# A helical minibinder against RlpA

The starting design is a 64-residue minibinder with an acidic N-terminal loop and two highly charged helices. Its target is the bacterial endolytic peptidoglycan transglycosylase RlpA, on which it has no reliably predicted resting place. All structures and outcomes described here come from computational prediction, and none has been confirmed by experiment.

Target sequence: MVSKAKLAIIGLAAAGAVGVTLQASTPAEAQSGAASWYGPGFQGRRTANGERFNTHALTAAHRRLPFGARVRVTNTANGRSVVVRINDRGPYVGGRVIDLSQASARAIGMSGVARVRLSRL

Starting binder sequence: DEDDDEEVEDFEDEQVADIREKAEIRREALRTKKLSKAERRHDERFVRFAERVVKRNRERKAAA

The two are predicted to dock like this:
């Protein structure tokens, strides 16, 4: 089945922005599932998009979202969220929808696996 | 209940290669780094998952 989610994300809607060039954006694809985080062995290793993994950057892995996509990750247990940039592929473990950098996981208060909702910006 | 007997998907060869590589990175960390209890459990779980994926991929190719 061919997806219609090929539209470019060009829109930026920020409170207080004036004179912002109108940009079209695709509807956010909502996704829910388990999130985990990278282990320490990955620091400095190249991710799938070729950059070096930095445990302190707000980045994540996703199976299908394009590299560079910005995703709001909400921990459903506490309501906290963080915006991450996709720079890697996976996770491939069943039930998992995203792997977060340690900084991103900390920002939403997770210490292990957490259930999250994803919203593409 | 989501751990050891987790259903293993059929992954494409490129995905299997990525899973194998990431498992190797985690095996290296398990051997060489001081990991917290949570970090060790997390890496060990992934390695077990990856072994199942690789085994299944090998079996699919042998069944041709």
């Amino acid at each position: 089945m061919v997806s219609k989610a090929k539209l470019a994300i060009i829109g930026l809607a920020a409170a207080g922005a004036v004179g912002v060039t109108l940009q079209a954006s695709t509807p956010a694809e909502a996704q829910s599932g388990a999130a985990s985080w990278y282990g320490p062995g990955f620091q400095g290793r190249r991710t799938a998009n070729g950059e070096r993994f930095n445990t302190h950057a707000l980045t994540a892995a996703h199976r299908r979202l394009p590299f560079g996509a910005r995703v709001r990750v909400t921990n459903t247990a506490n309501g906290r969220s963080v915006v991450v940039r996709i720079n890697d592929r996976g996770p491939y473990v069943g039930g998992r929808v995203i792997d977060l950098s340690q900084a991103s996981a900390r920002a939403i208060g997770m210490s292990g696996v957490a259930r999250v909702r994803l919203s593409r910006l | 209940d989501e751990d050891d007997d987790e259903e293993v998907e059929d992954f494409e060869d490129e995905q299997v290669a990525d899973i194998r590589e990431k498992a190797e990175i985690r095996r290296e960390a398990l051997r060489t780094k001081k990991l917290s209890k949570a970090e060790r459990r997390h890496d060990e779980r992934f390695v077990r998952f990856a072994e199942r994926v690789v085994k299944r991929n090998r079996e699919r190719k042998a069944a041709a």

Each candidate is made by mutating the best design so far, the incumbent, and is judged against it. Mutations always refer to the binder.

## The first helix and its neighbours

The first candidate carries D18H, in the first helix, and is a poorer predicted binder than the starting design. A carboxylate gives way to a largely neutral imidazole ring, but neither version docks convincingly, so no contact explains the decline.

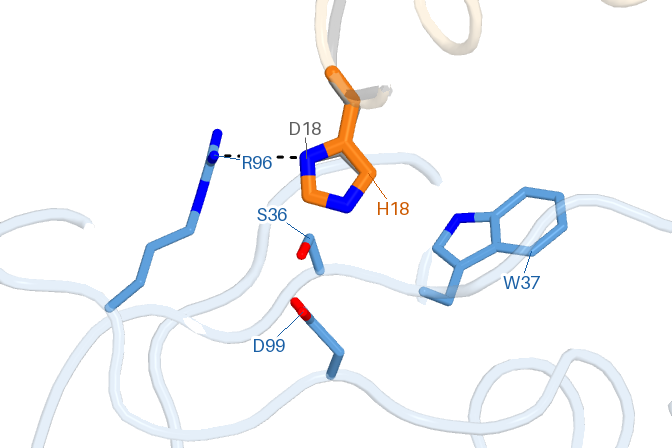
D18H with the old binder laid onto the new pose, showing the old side chain in gray, the new one in orange and target Ser36, Trp37, Arg96 and Asp99 in blue. Each close-up shows one of several predicted models, with close polar atoms joined by dashes; the discussion ignores those that don't recur across predictions.

Combining F11V, Q15W, D18H and H42M is predicted to be damaging. These mutations span the N-terminal loop and both helices. The binder's placement remains uncertain, and the loss cannot be assigned to any one of them.

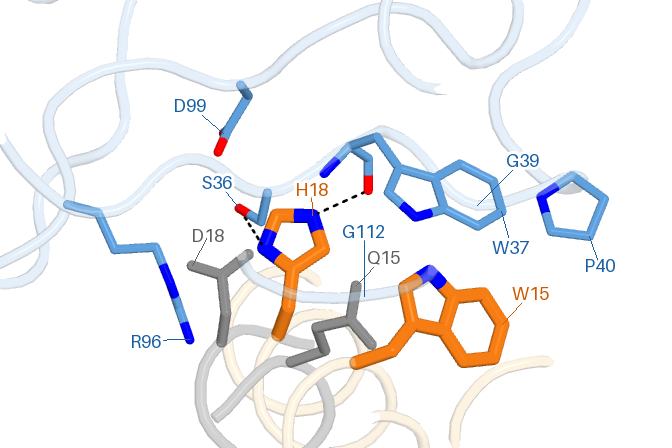
D18H and Q15W, with the old binder laid onto the new pose and target residues including Trp37, Pro40 and Arg96.

D18M is predicted to be tolerated, with no real gain or loss. A flexible, nonpolar side chain in place of the acid does not settle the binder on the target, and the starting design stays the incumbent.

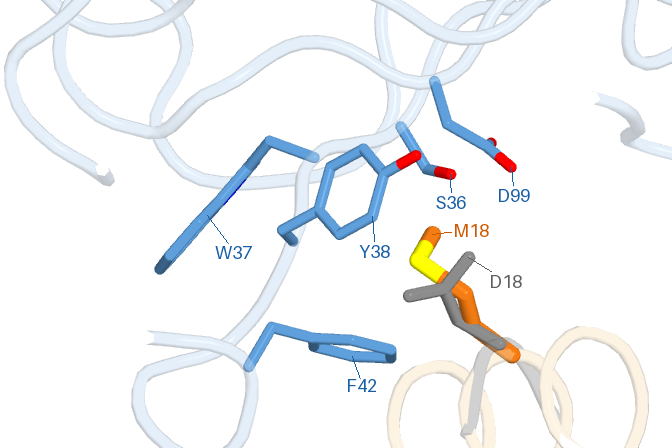
D18M, with the old binder superimposed on the new pose near target Trp37, Tyr38 and Phe42.

E28F yields a poorer predicted binder. It trades a charge on the first helix for an aromatic ring, but without a dependable pose the cause is unclear.

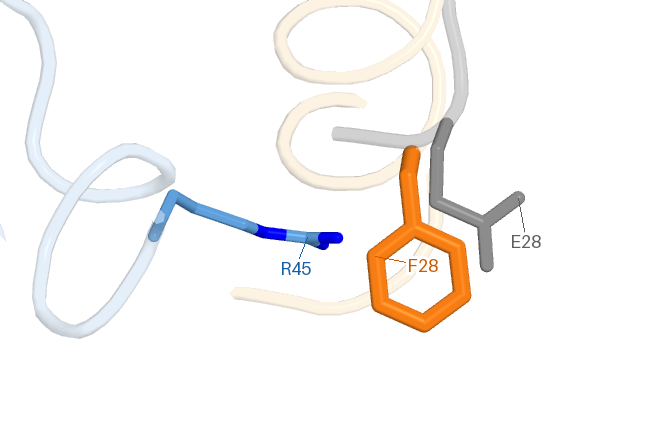
E28F beside target Arg45.

One helical turn earlier, I25Y is predicted to be damaging. The branched aliphatic side chain becomes a larger phenol, and the docking is again too uncertain to interpret.

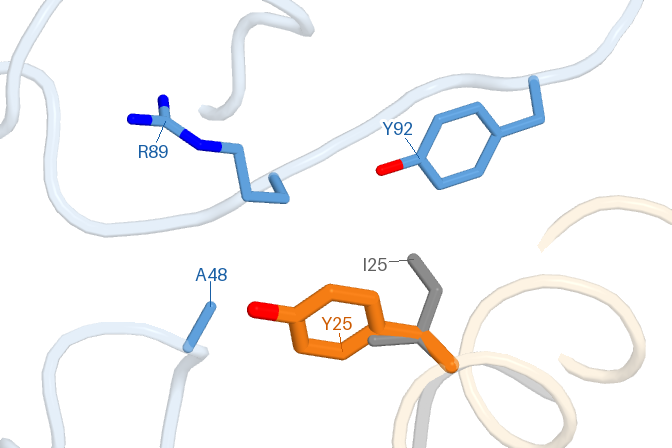
I25Y, with the old binder laid onto the new pose near target Ala48, Arg89 and Tyr92.

## Around target Trp37 to Phe42

R26Y, in the first helix, is predicted to be advantageous. The design with Arg26 has no defined position, whereas this candidate does: binder Tyr26 hydrogen-bonds to the backbone of target Gly39 and rests against target Phe42. Glycine leaves its backbone accessible, and tyrosine offers both a hydroxyl for such a backbone and a ring for a nonpolar neighbour. That combination plausibly helps to locate the helix. The candidate becomes the incumbent.

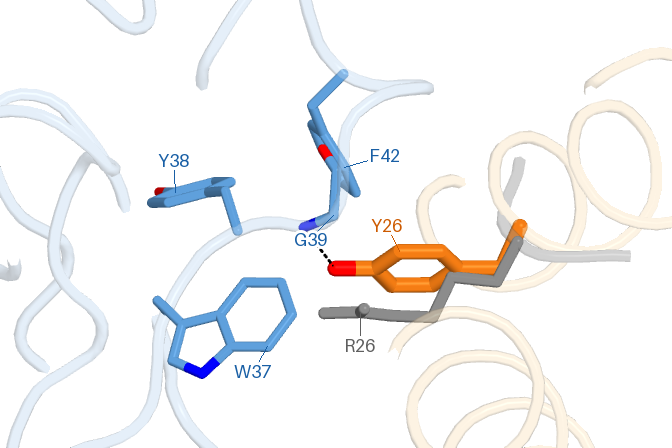
R26Y with target Trp37, Tyr38, Gly39 and Phe42.

On the second helix, H42M makes a poorer predicted binder. In the incumbent, binder His42 forms a hydrogen bond to the backbone of target Trp37. Methionine has no equivalent polar ring, and with it the binder can no longer be placed reliably, which suggests that the bond helps to hold the second helix. His42 is kept.

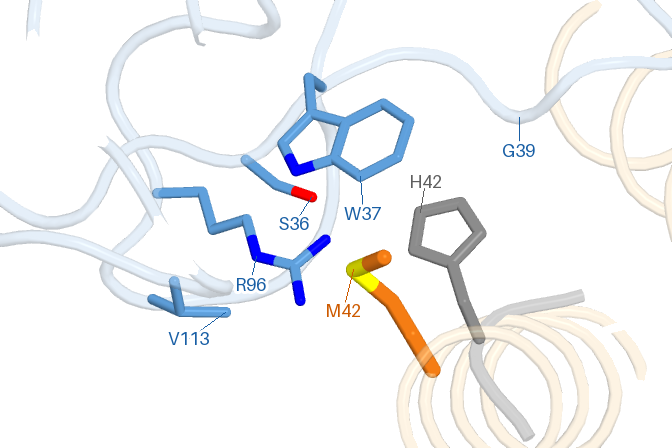
H42M with target residues including Ser36, Trp37 and Gly39.

A29R is predicted to be severely damaging. Binder Ala29 only grazes target Gly41, and with arginine in its place the defined pose disappears. A likely reading is that the first helix passes too close to the target here to accommodate a long, charged side chain. A slight contact need not mean there is room to fill, and the alanine stays.

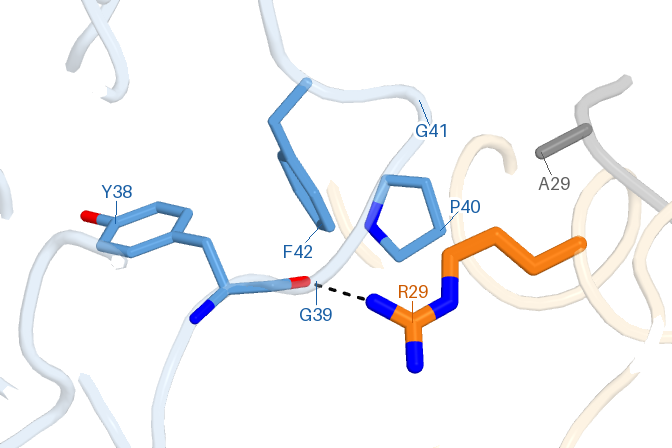
A29R with the target segment from Tyr38 to Phe42.

## The target loop around Tyr92

With F49L, in the second helix, the candidate is a better predicted binder. Binder Phe49 lies against target Tyr92 and Val93, while the smaller leucine touches only Val93, and the binder shifts on the target. Binder Phe11 now meets target Arg63 and binder Ile19 meets target Val93, although binder Asp18 loses its hydrogen bond to target Tyr92. The benefit may come from this repositioning more than from the leucine's own contact. Leu49 joins Tyr26 in the incumbent.

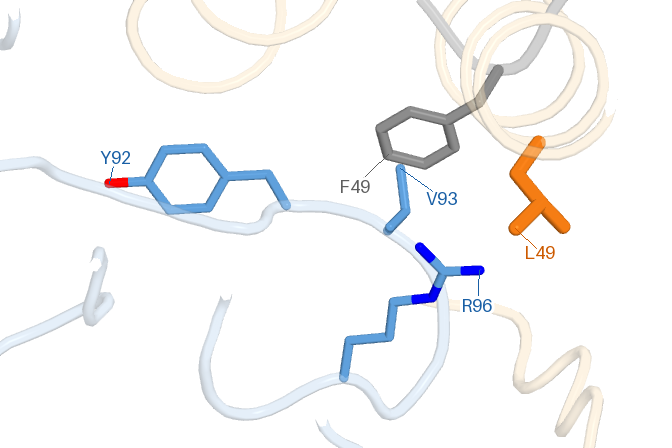
F49L with target Tyr92, Val93 and Arg96.

E7D shortens an acidic side chain in the N-terminal loop and is predicted to be tolerated, leaving the design about level. Binder Glu7 brushes target Gly94 and Gly95, whereas Asp7 makes a backbone-to-backbone hydrogen bond with Gly94. Elsewhere, binder Tyr26 loses its packing against target Phe42. The two changes may offset each other, and the mutation is not retained.

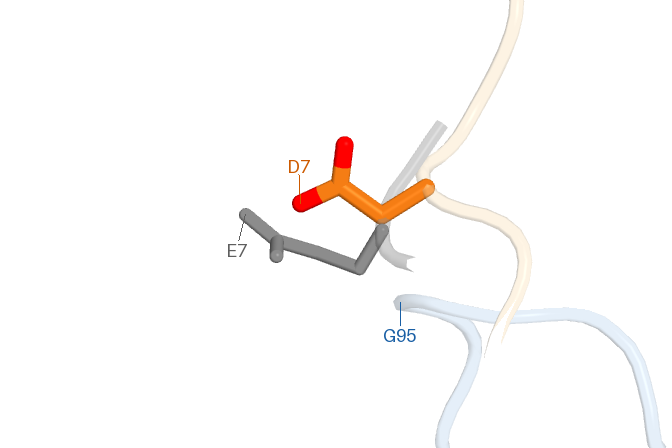
E7D near target Gly95.

D18H, now made alongside Tyr26 and Leu49, is predicted to be advantageous. Binder Asp18 touches only target Tyr92, but histidine lies against both Tyr92 and target Arg89. Binder Lys22 also gains a hydrogen bond to target Tyr38, while binder Ile19 and Lys33 lose contact with target Val93 and Pro40, respectively. A flat imidazole probably suits the planar tyrosine and guanidinium groups as a packing partner, and His18 is carried forward.

The same mutation is unfavourable in the starting design. Its value therefore seems to depend on the rest of the binder first bringing position 18 to this patch.

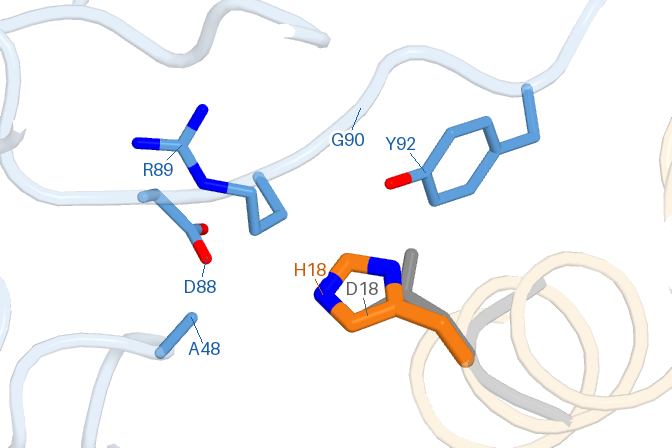
D18H with target residues including Asp88, Arg89 and Tyr92.

## Charged positions across the interface

E39Q, on the second helix, gives a far poorer predicted binder. Glutamate and glutamine both sit against target Pro40, so local packing does not explain so large a fall. The hydrogen bond from binder Lys22 to target Tyr38 disappears elsewhere. Because the two side chains are nearly the same shape, the negative charge may be what matters, perhaps through longer-range electrostatics. The incumbent keeps Glu39.

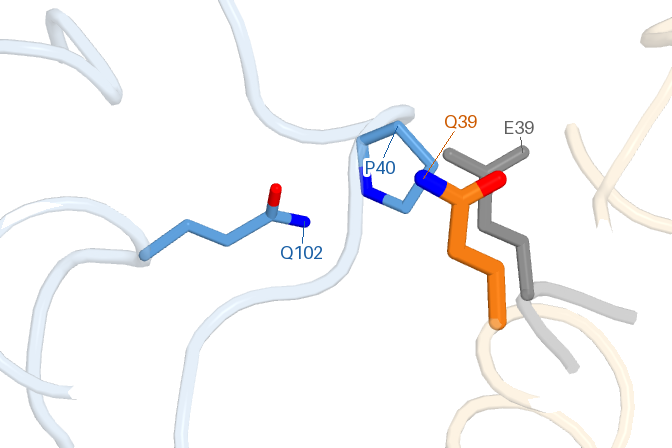
E39Q with target Pro40 and Gln102.

Together, E2P, Q15E, E21Y and L49F are predicted to be advantageous. Binder position 2 has no lasting contact with the target before or after. Binder Glu15 keeps the packing that glutamine makes against target Tyr92 and adds a salt bridge to target Arg63. Binder Tyr21, replacing a glutamate with no steady partner, lies against target Phe42 and hydrogen-bonds to the backbone of target Arg46. The restored binder Phe49 again reaches target Tyr92 as well as Val93.

Other contacts adjust. Binder His18 gains a hydrogen bond to target Tyr92 and binder Lys33 returns to target Pro40, while binder Glu7 leaves target Gly94 and Gly95 and binder Phe11 leaves target Val93. The new salt bridge and tyrosine are plausible contributors, but no single mutation can take the credit, and the result does not show that phenylalanine beats leucine at position 49. All four pass into the incumbent.

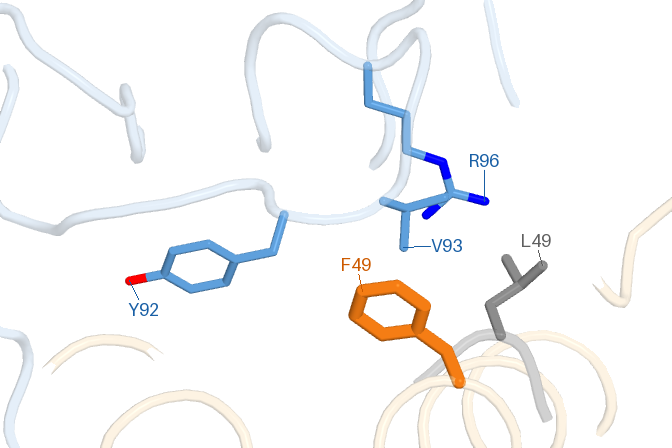
L49F with target Tyr92, Val93 and Arg96.

D43N is predicted to be tolerated, without a net benefit. Binder Asp43 makes only glancing contact with target Gly39, whereas asparagine rests on target Pro40 and hydrogen-bonds to its backbone. Binder His42 also picks up target Gly39, but binder Tyr21 loses its packing with target Phe42, as does binder Lys33 with Pro40. The candidate appears to exchange one set of contacts for another, and the incumbent stands.

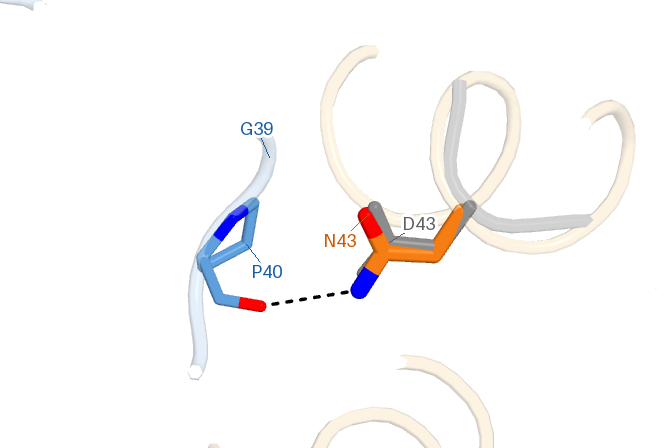
D43N beside target Gly39 and Pro40.

The charge reversal R41E leaves the design neither a better nor a poorer predicted binder. Neither side chain at this second-helix position engages the target consistently, which probably explains the indifference. Binder Lys33 loses contact with target Pro40 at no evident cost. The mutation is not adopted.

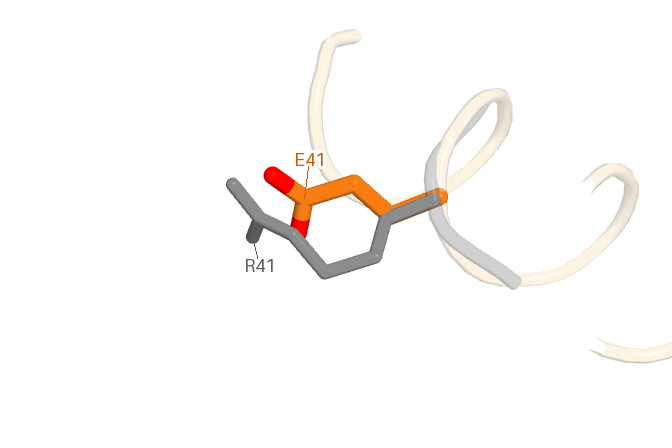
R41E, with no target residue close enough to be drawn.

K22L, on the first helix, is predicted to be strongly damaging. Binder Lys22 lays its hydrocarbon stem against target Phe42, while its ammonium group forms a salt bridge with target Asp88 and a hydrogen bond to the backbone of target Arg89. Leucine touches target Phe42 and Tyr92 but can make neither polar interaction. Binder Tyr21 also loses its packing against Phe42, and binder Tyr26 loses both its hydrogen bond and its packing at target Gly39. The lysine thus appears to keep this stretch of helix in register, and it is retained.

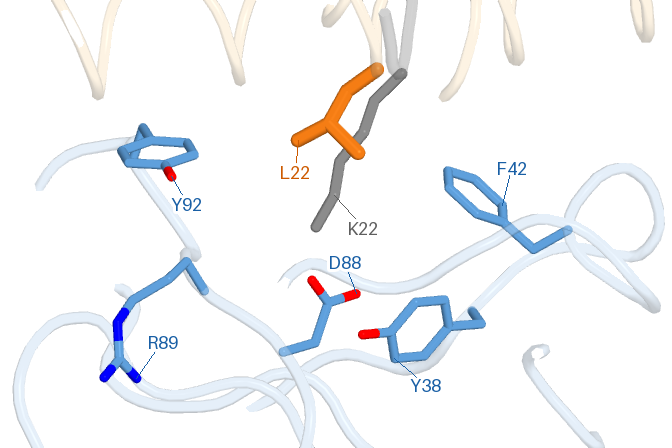
K22L with target Tyr38, Phe42, Asp88, Arg89 and Tyr92.

## The interface as a whole

The best design is the incumbent produced by E2P, Q15E, E21Y and L49F. It is a far better predicted binder than the starting design, and its interface is modelled with confidence. Since position 49 has returned to phenylalanine, it differs from the start by E2P, Q15E, D18H, E21Y and R26Y.

Final binder sequence: DPDDDEEVEDFEDEEVAHIRYKAEIYREALRTKKLSKAERRHDERFVRFAERVVKRNRERKAAA

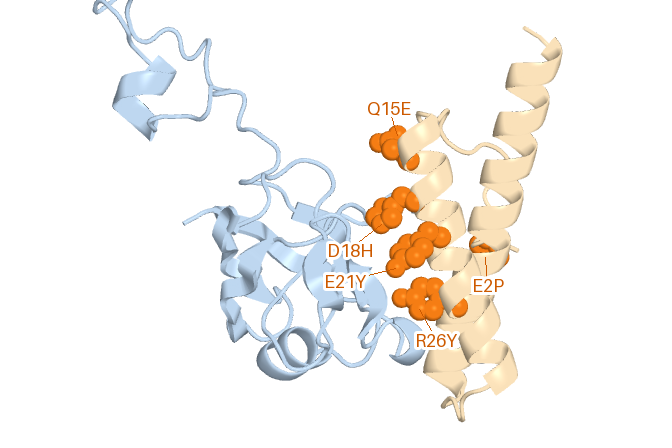
The whole final complex, with the target in pale blue, the binder in pale orange and the side chains that differ from the start as orange spheres.

Against this face of RlpA, the predictions favour a first helix whose side chains both pack and make polar bonds. The clearest cases are tyrosine at binder position 26 for the backbone of target Gly39, histidine at 18 for target Arg89 and Tyr92 once the binder is docked, and lysine at 22 for target Phe42, Asp88 and Arg89. Glutamate at 15, facing target Arg63, and tyrosine at 21, facing target Phe42 and Arg46, fit this pattern but are supported only as part of a group.

On the second helix, the predictions favour glutamate at 39 and histidine at 42 beside target Trp37, with the glutamate also meeting target Pro40. Position 49 suits a hydrophobic residue against target Val93, with leucine and phenylalanine each appearing in an improved design. The final model adds packing from binder Phe11 and Ile19 around target Tyr92, from binder Ile25 against target Phe42 and Arg45, and from binder Lys33 and Leu35 at target Pro40. Binder Glu9 and Glu28 form salt bridges with target Arg63 and Arg45, respectively.

The predictions disfavour replacing binder Lys22 or His42 with a nonpolar residue, neutralizing binder Glu39, and putting a long, charged side chain in place of binder Ala29. Aromatic residues at binder positions 25 and 28 also fare poorly, although that evidence comes only from the undocked starting design.